The target is the bacterial 3-deoxy-D-manno-octulosonate 8-phosphate phosphatase KdsC.

Target sequence: MKNKIKNIKLIVLDVDGVLTNGKINMDSKGEEIKVFDVQDGYGLVLFKKAGFKTAILSARSAAAVTARAHDLKIDKVYQDAYPKINAYNCLLRDFQLTDEEVCFIGDDLPDLAVLRRVGLAVGVPNAVKEVHEVAHYVTQNAGGAGAVREVVELILKTQGKWEEILQSL

Starting nanobody (VHH), numbered sequentially along the chain: EVKLVESGGGLVQPGGSLRLSCAASGSTAFIQVRGWYRQTPGKQRDLVADIALYGRTEYGDSVKGRFTISRDNTKNTVYLQMNSLKPEDTAVYYCYGFDSYAREYWGQGTQVTVSS

In silico complex, binder last:
Amino acid sequence: MKNKIKNIKLIVLDVDGVLTNGKINMDSKGEEIKVFDVQDGYGLVLFKKAGFKTAILSARSAAAVTARAHDLKIDKVYQDAYPKINAYNCLLRDFQLTDEEVCFIGDDLPDLAVLRRVGLAVGVPNAVKEVHEVAHYVTQNAGGAGAVREVVELILKTQGKWEEILQSL
Amino acid sequence: EVKLVESGGGLVQPGGSLRLSCAASGSTAFIQVRGWYRQTPGKQRDLVADIALYGRTEYGDSVKGRFTISRDNTKNTVYLQMNSLKPEDTAVYYCYGFDSYAREYWGQGTQVTVSS
Repeated sequence: MKNKIKNIKLIVLDVDGVLTNGKINMDSKGEEIKVFDVQDGYGLVLFKKAGFKTAILSARSAAAVTARAHDLKIDKVYQDAYPKINAYNCLLRDFQLTDEEVCFIGDDLPDLAVLRRVGLAVGVPNAVKEVHEVAHYVTQNAGGAGAVREVVELILKTQGKWEEILQSL
Repeated sequence: EVKLVESGGGLVQPGGSLRLSCAASGSTAFIQVRGWYRQTPGKQRDLVADIALYGRTEYGDSVKGRFTISRDNTKNTVYLQMNSLKPEDTAVYYCYGFDSYAREYWGQGTQVTVSS
């Protein structure tokens, strides 16, 4: 696993069940509220500070995701991306990266095609069995509750960049 | 910091087998044990085998098909079955793991010697 982590230059995130806890809060007009974890957010800021890229890959679309991605300066945002593998291939071309340089964090069956390709496949504890079985790493923290922050710290610490970033703050 | 309990290793003839184990338990149960790296004098540690919590495996190219890693999650223990051992497999084998803060933990190292 450590050698796979050393190659990572891009983190690609599912939203529902990864950045969030997987619950969908809707009103009668179909307007959606999403709940994000602030430590996940700052983790992604630190990942960018290390010189790396961030992307969101969602099969759904929500204005809350657009707003959060803007707030965090996410480098690429794909919403309404089904099947996810098509948008994933676009990410590789756009960033000029290989599968081995990508970490993907997922939770459900639509994520499997991407999880089987990436250099670091990550599942959350709340993920389905099929995601767990293909994951190189399963976080201890759940989606929407620090899972993304845990993965950022794993990557940066394994690459020897964590202490340098802390000193720059 | 040594947090992991290693066992196995020793001297074996070419073509022989050994089984290593590595556990975290009691006050070290927070460590997720992953597998082994190996090191020969004057060289960097190379991956031998890694196993994910739910069974996905990775092997170094030189050991594929000869070594098998497995885990028992009720004991937080990983096992390395080493078959068809070669003189080139002679090394110190270091068990490793991670905690939820992504801190690394290493065993003290286990000598494996394959010689006629």

The structures and outcomes below are computed predictions, so experiments might find different effects on binding.

## Mutant 1: positions 56 and 96

The changes to the binder are p.Arg56Gln + p.Tyr96Arg. Arg56, in CDR2, lies against target Val134, Ala135 and His136, hydrogen bonding to His136 and the Val134 backbone. Tyr96, in CDR3, rests on target Lys2.

The mutant is predicted to bind far worse, and the starting design remains the parent sequence. The model cannot place it reliably. Glutamine may be too short to keep arginine's bonds, or Arg96 may repel target Lys2, but the two effects cannot be separated.

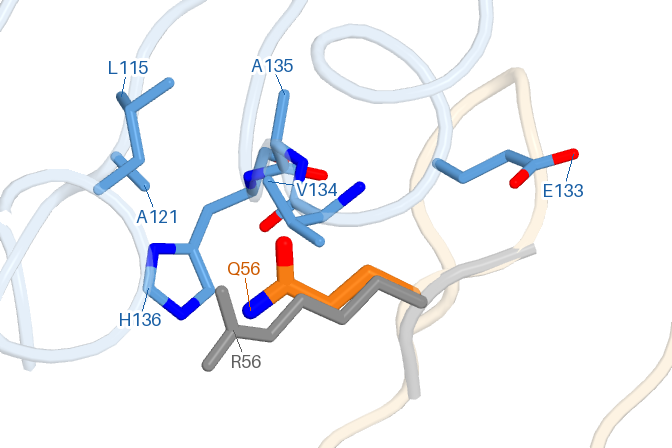
p.Arg56Gln laid onto the parent's pose near target Val134, Ala135 and His136, with the old side chain gray, the new one orange and target residues blue. Here and below, any dashes link polar atoms that lie close in one sampled model; the description keeps to bonds found in a majority of the models.

## Mutant 2: position 54

In CDR2, p.Tyr54Ile replaces a ring that packs against target His132 and Val138.

This mutant ranks far lower and is dropped. No dependable binding arrangement emerges. Isoleucine is hydrophobic, but its branched shape probably fits this patch less well than a flat ring.

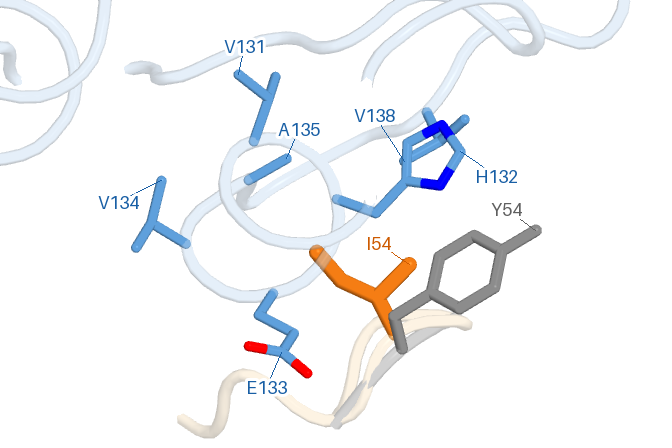
p.Tyr54Ile laid onto the parent's pose near target His132 and Val138.

## Mutant 3: positions 29 and 96

The changes are p.Ala29Ser + p.Tyr96Thr. Ala29, in CDR1, has no persistent contact with the target, while CDR3's Tyr96 touches target Lys2.

By the model, the mutant is more likely to bind, and it becomes the parent sequence. Neither new residue touches the target consistently. Binder Leu53 gains contact with target Val138, and the backbones of binder Phe98 and Ser100 hydrogen bond to target Gln140 and Asn141, respectively. Binder Arg56 and Glu58 lose packing on target Val134 and Lys4. The benefit seems indirect and cannot be assigned to either change.

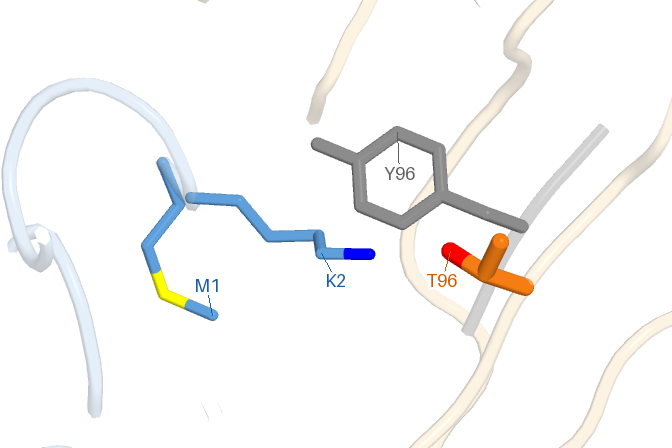
p.Tyr96Thr near target Met1 and Lys2.

## Mutant 4: position 50

Here p.Asp50Arg reverses the charge of a CDR2 residue that only grazes target Met1.

Predicted binding is much worse, so the parent sequence stays. The complex has no reliable pose. With target Lys2 and Lys4 nearby, a long, positive side chain plausibly brings both repulsion and crowding.

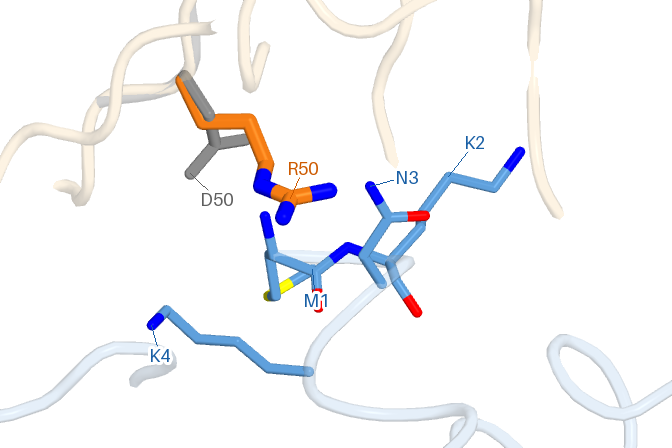
p.Asp50Arg laid onto the parent's pose near target Met1, Lys2 and Lys4.

## Mutant 5: position 99

The change p.Asp99Tyr falls in CDR3, where the aspartate lightly brushes target Tyr137, Gln140 and Glu150.

The model finds the mutant far less likely to bind, and it is set aside. Its placement on the target is uncertain. Such faint contacts do not explain the loss, though aspartate may support the loop's shape or tyrosine may be too bulky.

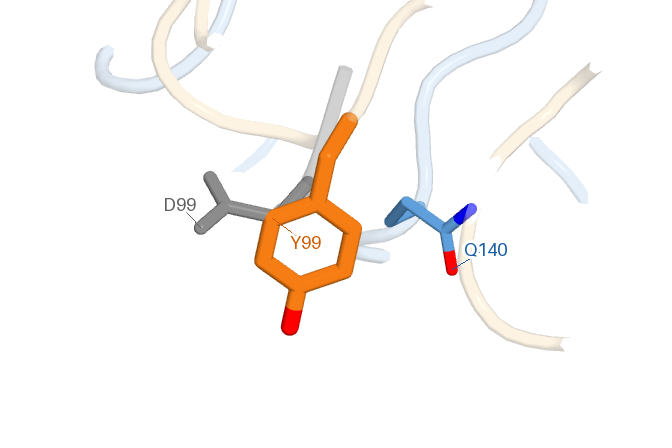
p.Asp99Tyr beside target Gln140.

## Mutant 6: position 52

With p.Ala52Asp, a charged group replaces the CDR2 methyl that sits against target His136.

The mutant ranks far below the parent sequence and is not kept. The model settles on no trustworthy pose. This spot may be too snug for a larger, polar group that must give up its surrounding water.

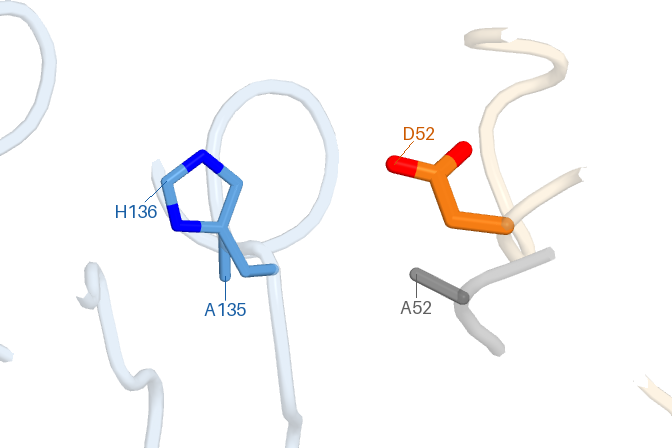
p.Ala52Asp beside target Ala135 and His136.

## Mutant 7: position 98

In CDR3, p.Phe98Gly removes a ring that packs on target Met1 and Leu154, from a residue whose backbone hydrogen bonds to target Gln140.

The mutant is predicted to bind far worse and is discarded. Gly98 only skims target Gln140, and binder Glu104 loses its packing on target Lys2. The ring probably serves as a hydrophobic anchor, and glycine may also loosen the loop.

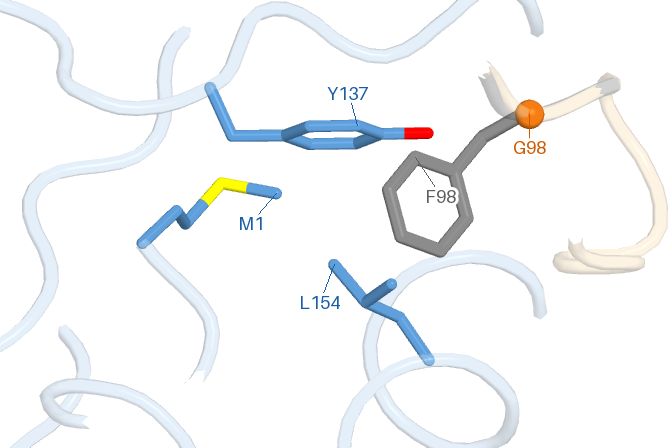
p.Phe98Gly with target Met1, Tyr137 and Leu154.

## Mutant 8: positions 52 and 100

This mutant carries p.Ala52Ser + p.Ser100Thr. CDR2's Ala52 rests on target His136. CDR3's Ser100 packs on target Gln140 and makes a backbone hydrogen bond to target Asn141.

It ranks much lower, leaving the parent sequence in place. Ser52 hardly reaches target Ala135 and His136, and Thr100 keeps the Gln140 contact without the Asn141 bond. Binder Leu53 loses target Val138, and binder Phe98 its bond to Gln140. Binder Arg56 regains packing on target Val134 and Glu58 forms a salt bridge with target Lys4, apparently without compensating. Either added polarity at 52 or branching at 100 could be responsible.

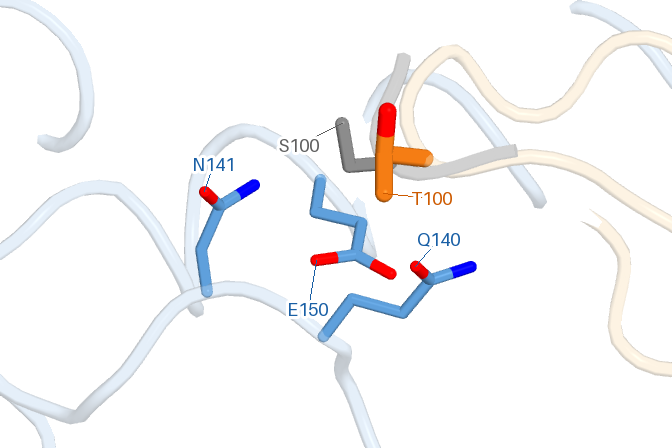
p.Ser100Thr with target Gln140, Asn141 and Glu150.

## Mutant 9: position 34

The change is p.Arg34Met, in CDR1. The arginine packs on target Met1 and hydrogen bonds to the backbone of target His136.

The mutant is predicted to bind better and takes over as the parent sequence. Met34 has no lasting target contact, but the binder shifts. Its CDR1 residues Phe30, Gln32 and Val33 now meet target Gln140, Tyr137 and Met1, respectively. Binder Tyr37 and Leu53 leave target Lys2 and Val138, and binder Glu58 loses its bond to the Met1 backbone. Removing a long, charged side chain may let more of CDR1 settle onto the target.

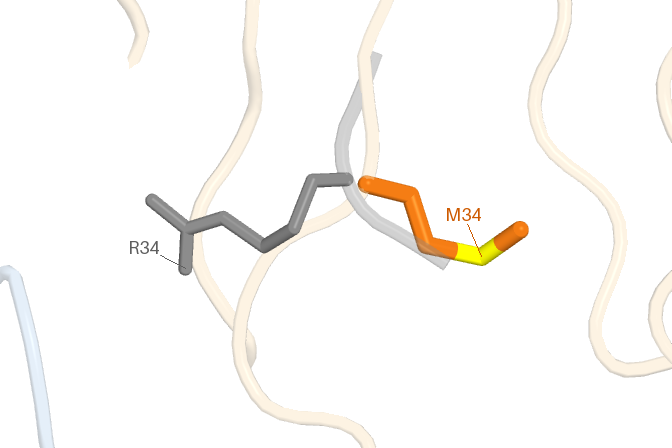
p.Arg34Met, with the old binder laid onto the new pose and no target residue close enough to be drawn.

## Mutant 10: positions 54 and 102

The pair here is p.Tyr54Pro + p.Ala102Thr. CDR2's Tyr54 lies on target His132 and Val138, while CDR3's Ala102 just brushes target Leu154, Lys157 and Thr158.

Binding is far less likely by the model, and neither change is retained. No convincing pose is found. Proline removes the aromatic ring and constrains the backbone, making it a plausible cause, but threonine's share is unknown.

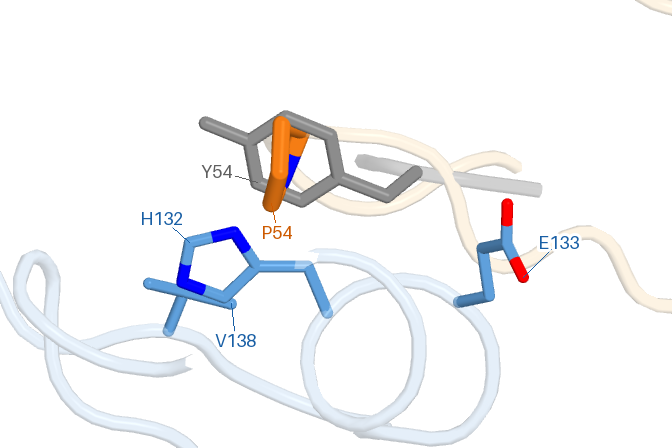
p.Tyr54Pro near target His132, Glu133 and Val138.

## Mutant 11: position 102

On its own, p.Ala102Arg lengthens the CDR3 residue that sits at the fringe of target Leu154, Lys157 and Thr158.

The ranking is about the same, and the parent sequence keeps alanine. Arg102 packs on all three residues and binder Glu104 regains target Lys2, while binder Ser100 loses packing on target Tyr137. That loss, or the positive charge beside Lys157, may offset the added contact.

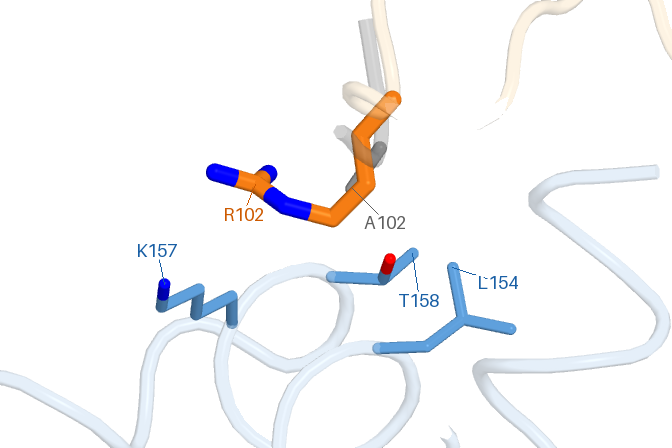
p.Ala102Arg with target Leu154, Lys157 and Thr158.

## Mutant 12: position 32

In CDR1, p.Gln32Leu replaces a residue that packs on target Tyr137 and hydrogen bonds to the backbone of target Val138.

The model predicts much worse binding, so glutamine stays. Leu32 still touches Tyr137, but its side chain cannot hydrogen bond. Binder Ala52 and Ser100 lose packing on target His136 and Tyr137, and binder Arg56 loses a bond to the target Leu115 backbone. Binder Ala102 gains target Lys157 and Thr158, and Glu104 forms a salt bridge with target Lys2. The glutamine's bond likely helps align the wider interface.

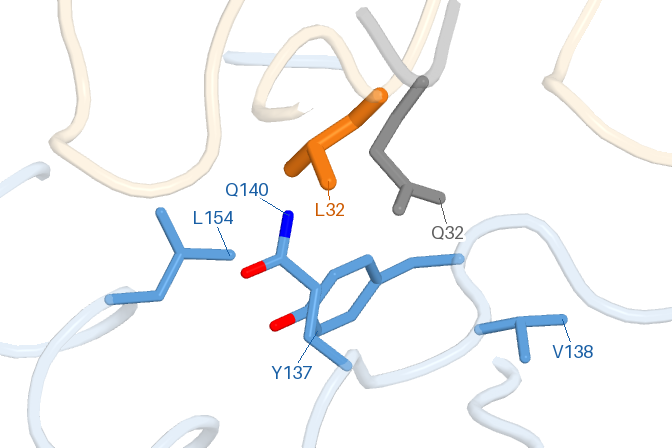
p.Gln32Leu with target Tyr137, Val138, Gln140 and Leu154.

## Mutant 13: position 30

The change p.Phe30Gly strips away a CDR1 ring that leans on target Gln140.

Predicted binding is essentially unchanged, and the parent sequence is retained. Gly30 scarcely touches Gln140, suggesting that the ring's contact with this polar residue contributes little.

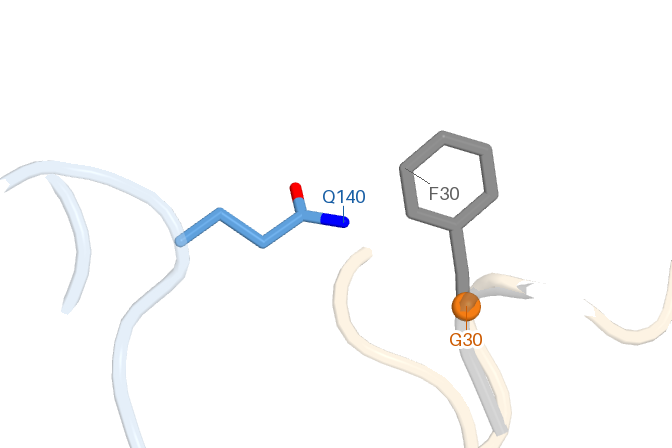
p.Phe30Gly beside target Gln140.

## Mutant 14: position 54

With p.Tyr54Gly, CDR2 gives up the side chain that covers target His132 and Val138.

The mutant ranks lower and is not carried forward. Gly54 makes only faint contact with target His132 and Glu133, so lost packing is the likely cost. The penalty is milder than isoleucine's in an earlier parent sequence, perhaps because an empty space is easier to tolerate than an ill-fitting shape.

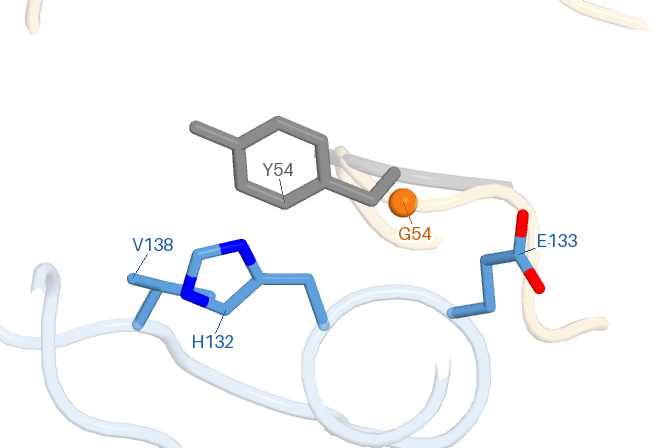
p.Tyr54Gly near target His132, Glu133 and Val138.

## Mutant 15: positions 50 and 100

The changes are p.Asp50Trp + p.Ser100Tyr. CDR2's Asp50 lightly touches target Met1 and Lys4. CDR3's Ser100 hydrogen bonds to target Tyr137 and Gln140 and packs on Tyr137.

The mutant is far less likely to bind, by the model, and is dropped. Trp50 packs on target Lys4 and His136, and Tyr100 on target Gln140, but both hydrogen bonds are gone. Losing them or the negative charge near Lys4 may outweigh the new packing; neither change is tested alone.

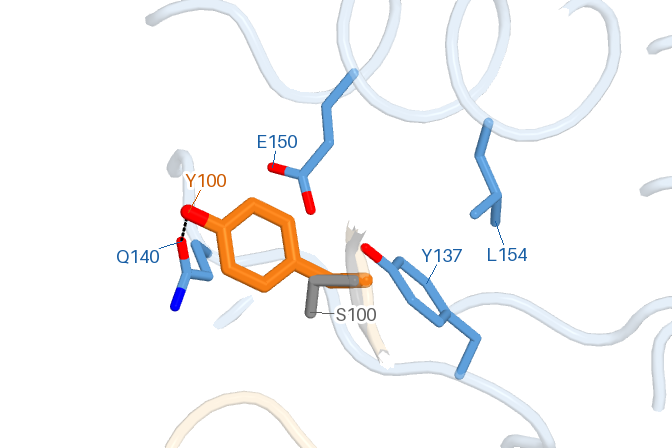
p.Ser100Tyr with target Tyr137, Gln140, Glu150 and Leu154.

## Mutant 16: position 54

The change p.Tyr54Phe removes only the hydroxyl from the CDR2 ring on target His132 and Val138.

This mutant ranks about level with the parent sequence, which stays. Phe54 keeps both contacts. Taken with the isoleucine and glycine results, this suggests that the aromatic ring matters and the hydroxyl is dispensable.

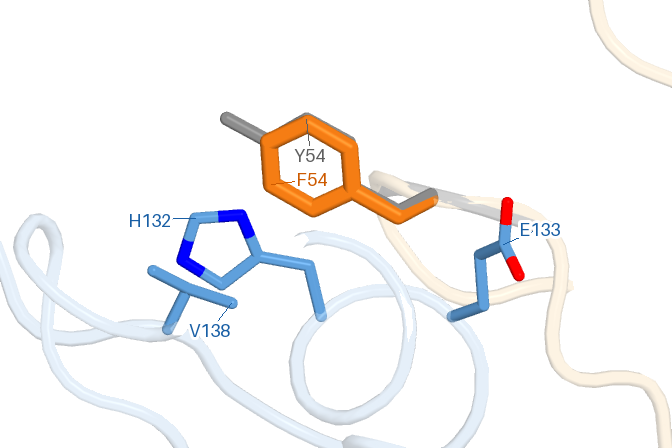
p.Tyr54Phe with target His132, Glu133 and Val138.

## Mutant 17: position 33

In CDR1, p.Val33Ala shortens a side chain that packs against target Met1.

The mutant is predicted to bind better and becomes the parent sequence. Ala33 still packs on Met1. The contacts do not explain the gain, though a smaller residue may ease a tight fit.

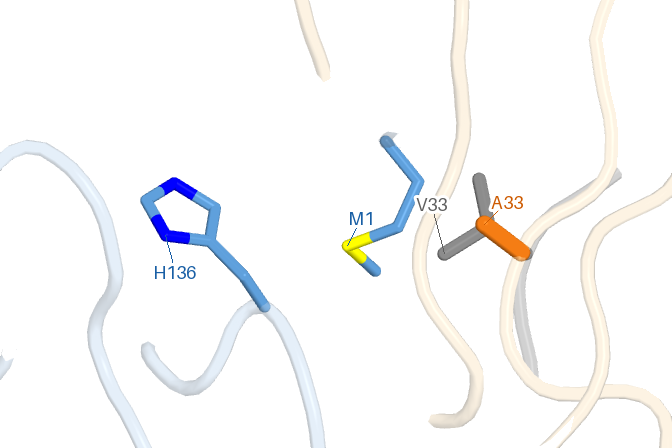
p.Val33Ala with target Met1 and His136.

## What the predictions favor

The best design is mutant 17, carrying p.Ala29Ser + p.Val33Ala + p.Arg34Met + p.Tyr96Thr. It ranks far higher than the starting design, and its interface is modelled with confidence.

Final sequence: EVKLVESGGGLVQPGGSLRLSCAASGSTSFIQAMGWYRQTPGKQRDLVADIALYGRTEYGDSVKGRFTISRDNTKNTVYLQMNSLKPEDTAVYYCTGFDSYAREYWGQGTQVTVSS

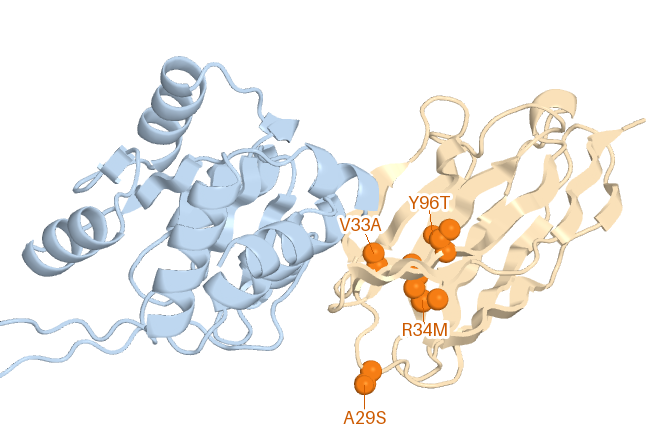
The whole final complex, with the target pale blue, the binder pale orange and the side chains that differ from the start as orange spheres.

The predictions favor aromatic rings at two binder positions: phenylalanine at 98, against target Met1, Lys2, Ile5 and Leu154, and tyrosine or phenylalanine at 54, against target His132 and Val138. Small side chains suit positions 33 and 52, where alanines meet target Met1 and His136.

Polar residues hold much of the remaining interface. Binder Gln32 hydrogen bonds to the target Val138 backbone, and binder Ser100 to target Tyr137 and Gln140. Binder Arg56 bonds to target His136 and the backbones of Leu115, Arg116 and Val134, while binder Asp50 and Glu58 form salt bridges with target Lys4. Support for Arg56 and Ser100 comes from these contacts and paired changes, and Glu58 is never varied.

On the binder, the model disfavors arginine at 34 or 50, aspartate at 52, leucine at 32, tyrosine at 99 and loss of either key ring. Position 30 tolerates glycine and position 102 arginine, without benefit. Overall, the predictions favor keeping the rings and polar anchors while trimming nearby side chains that may hinder a close fit.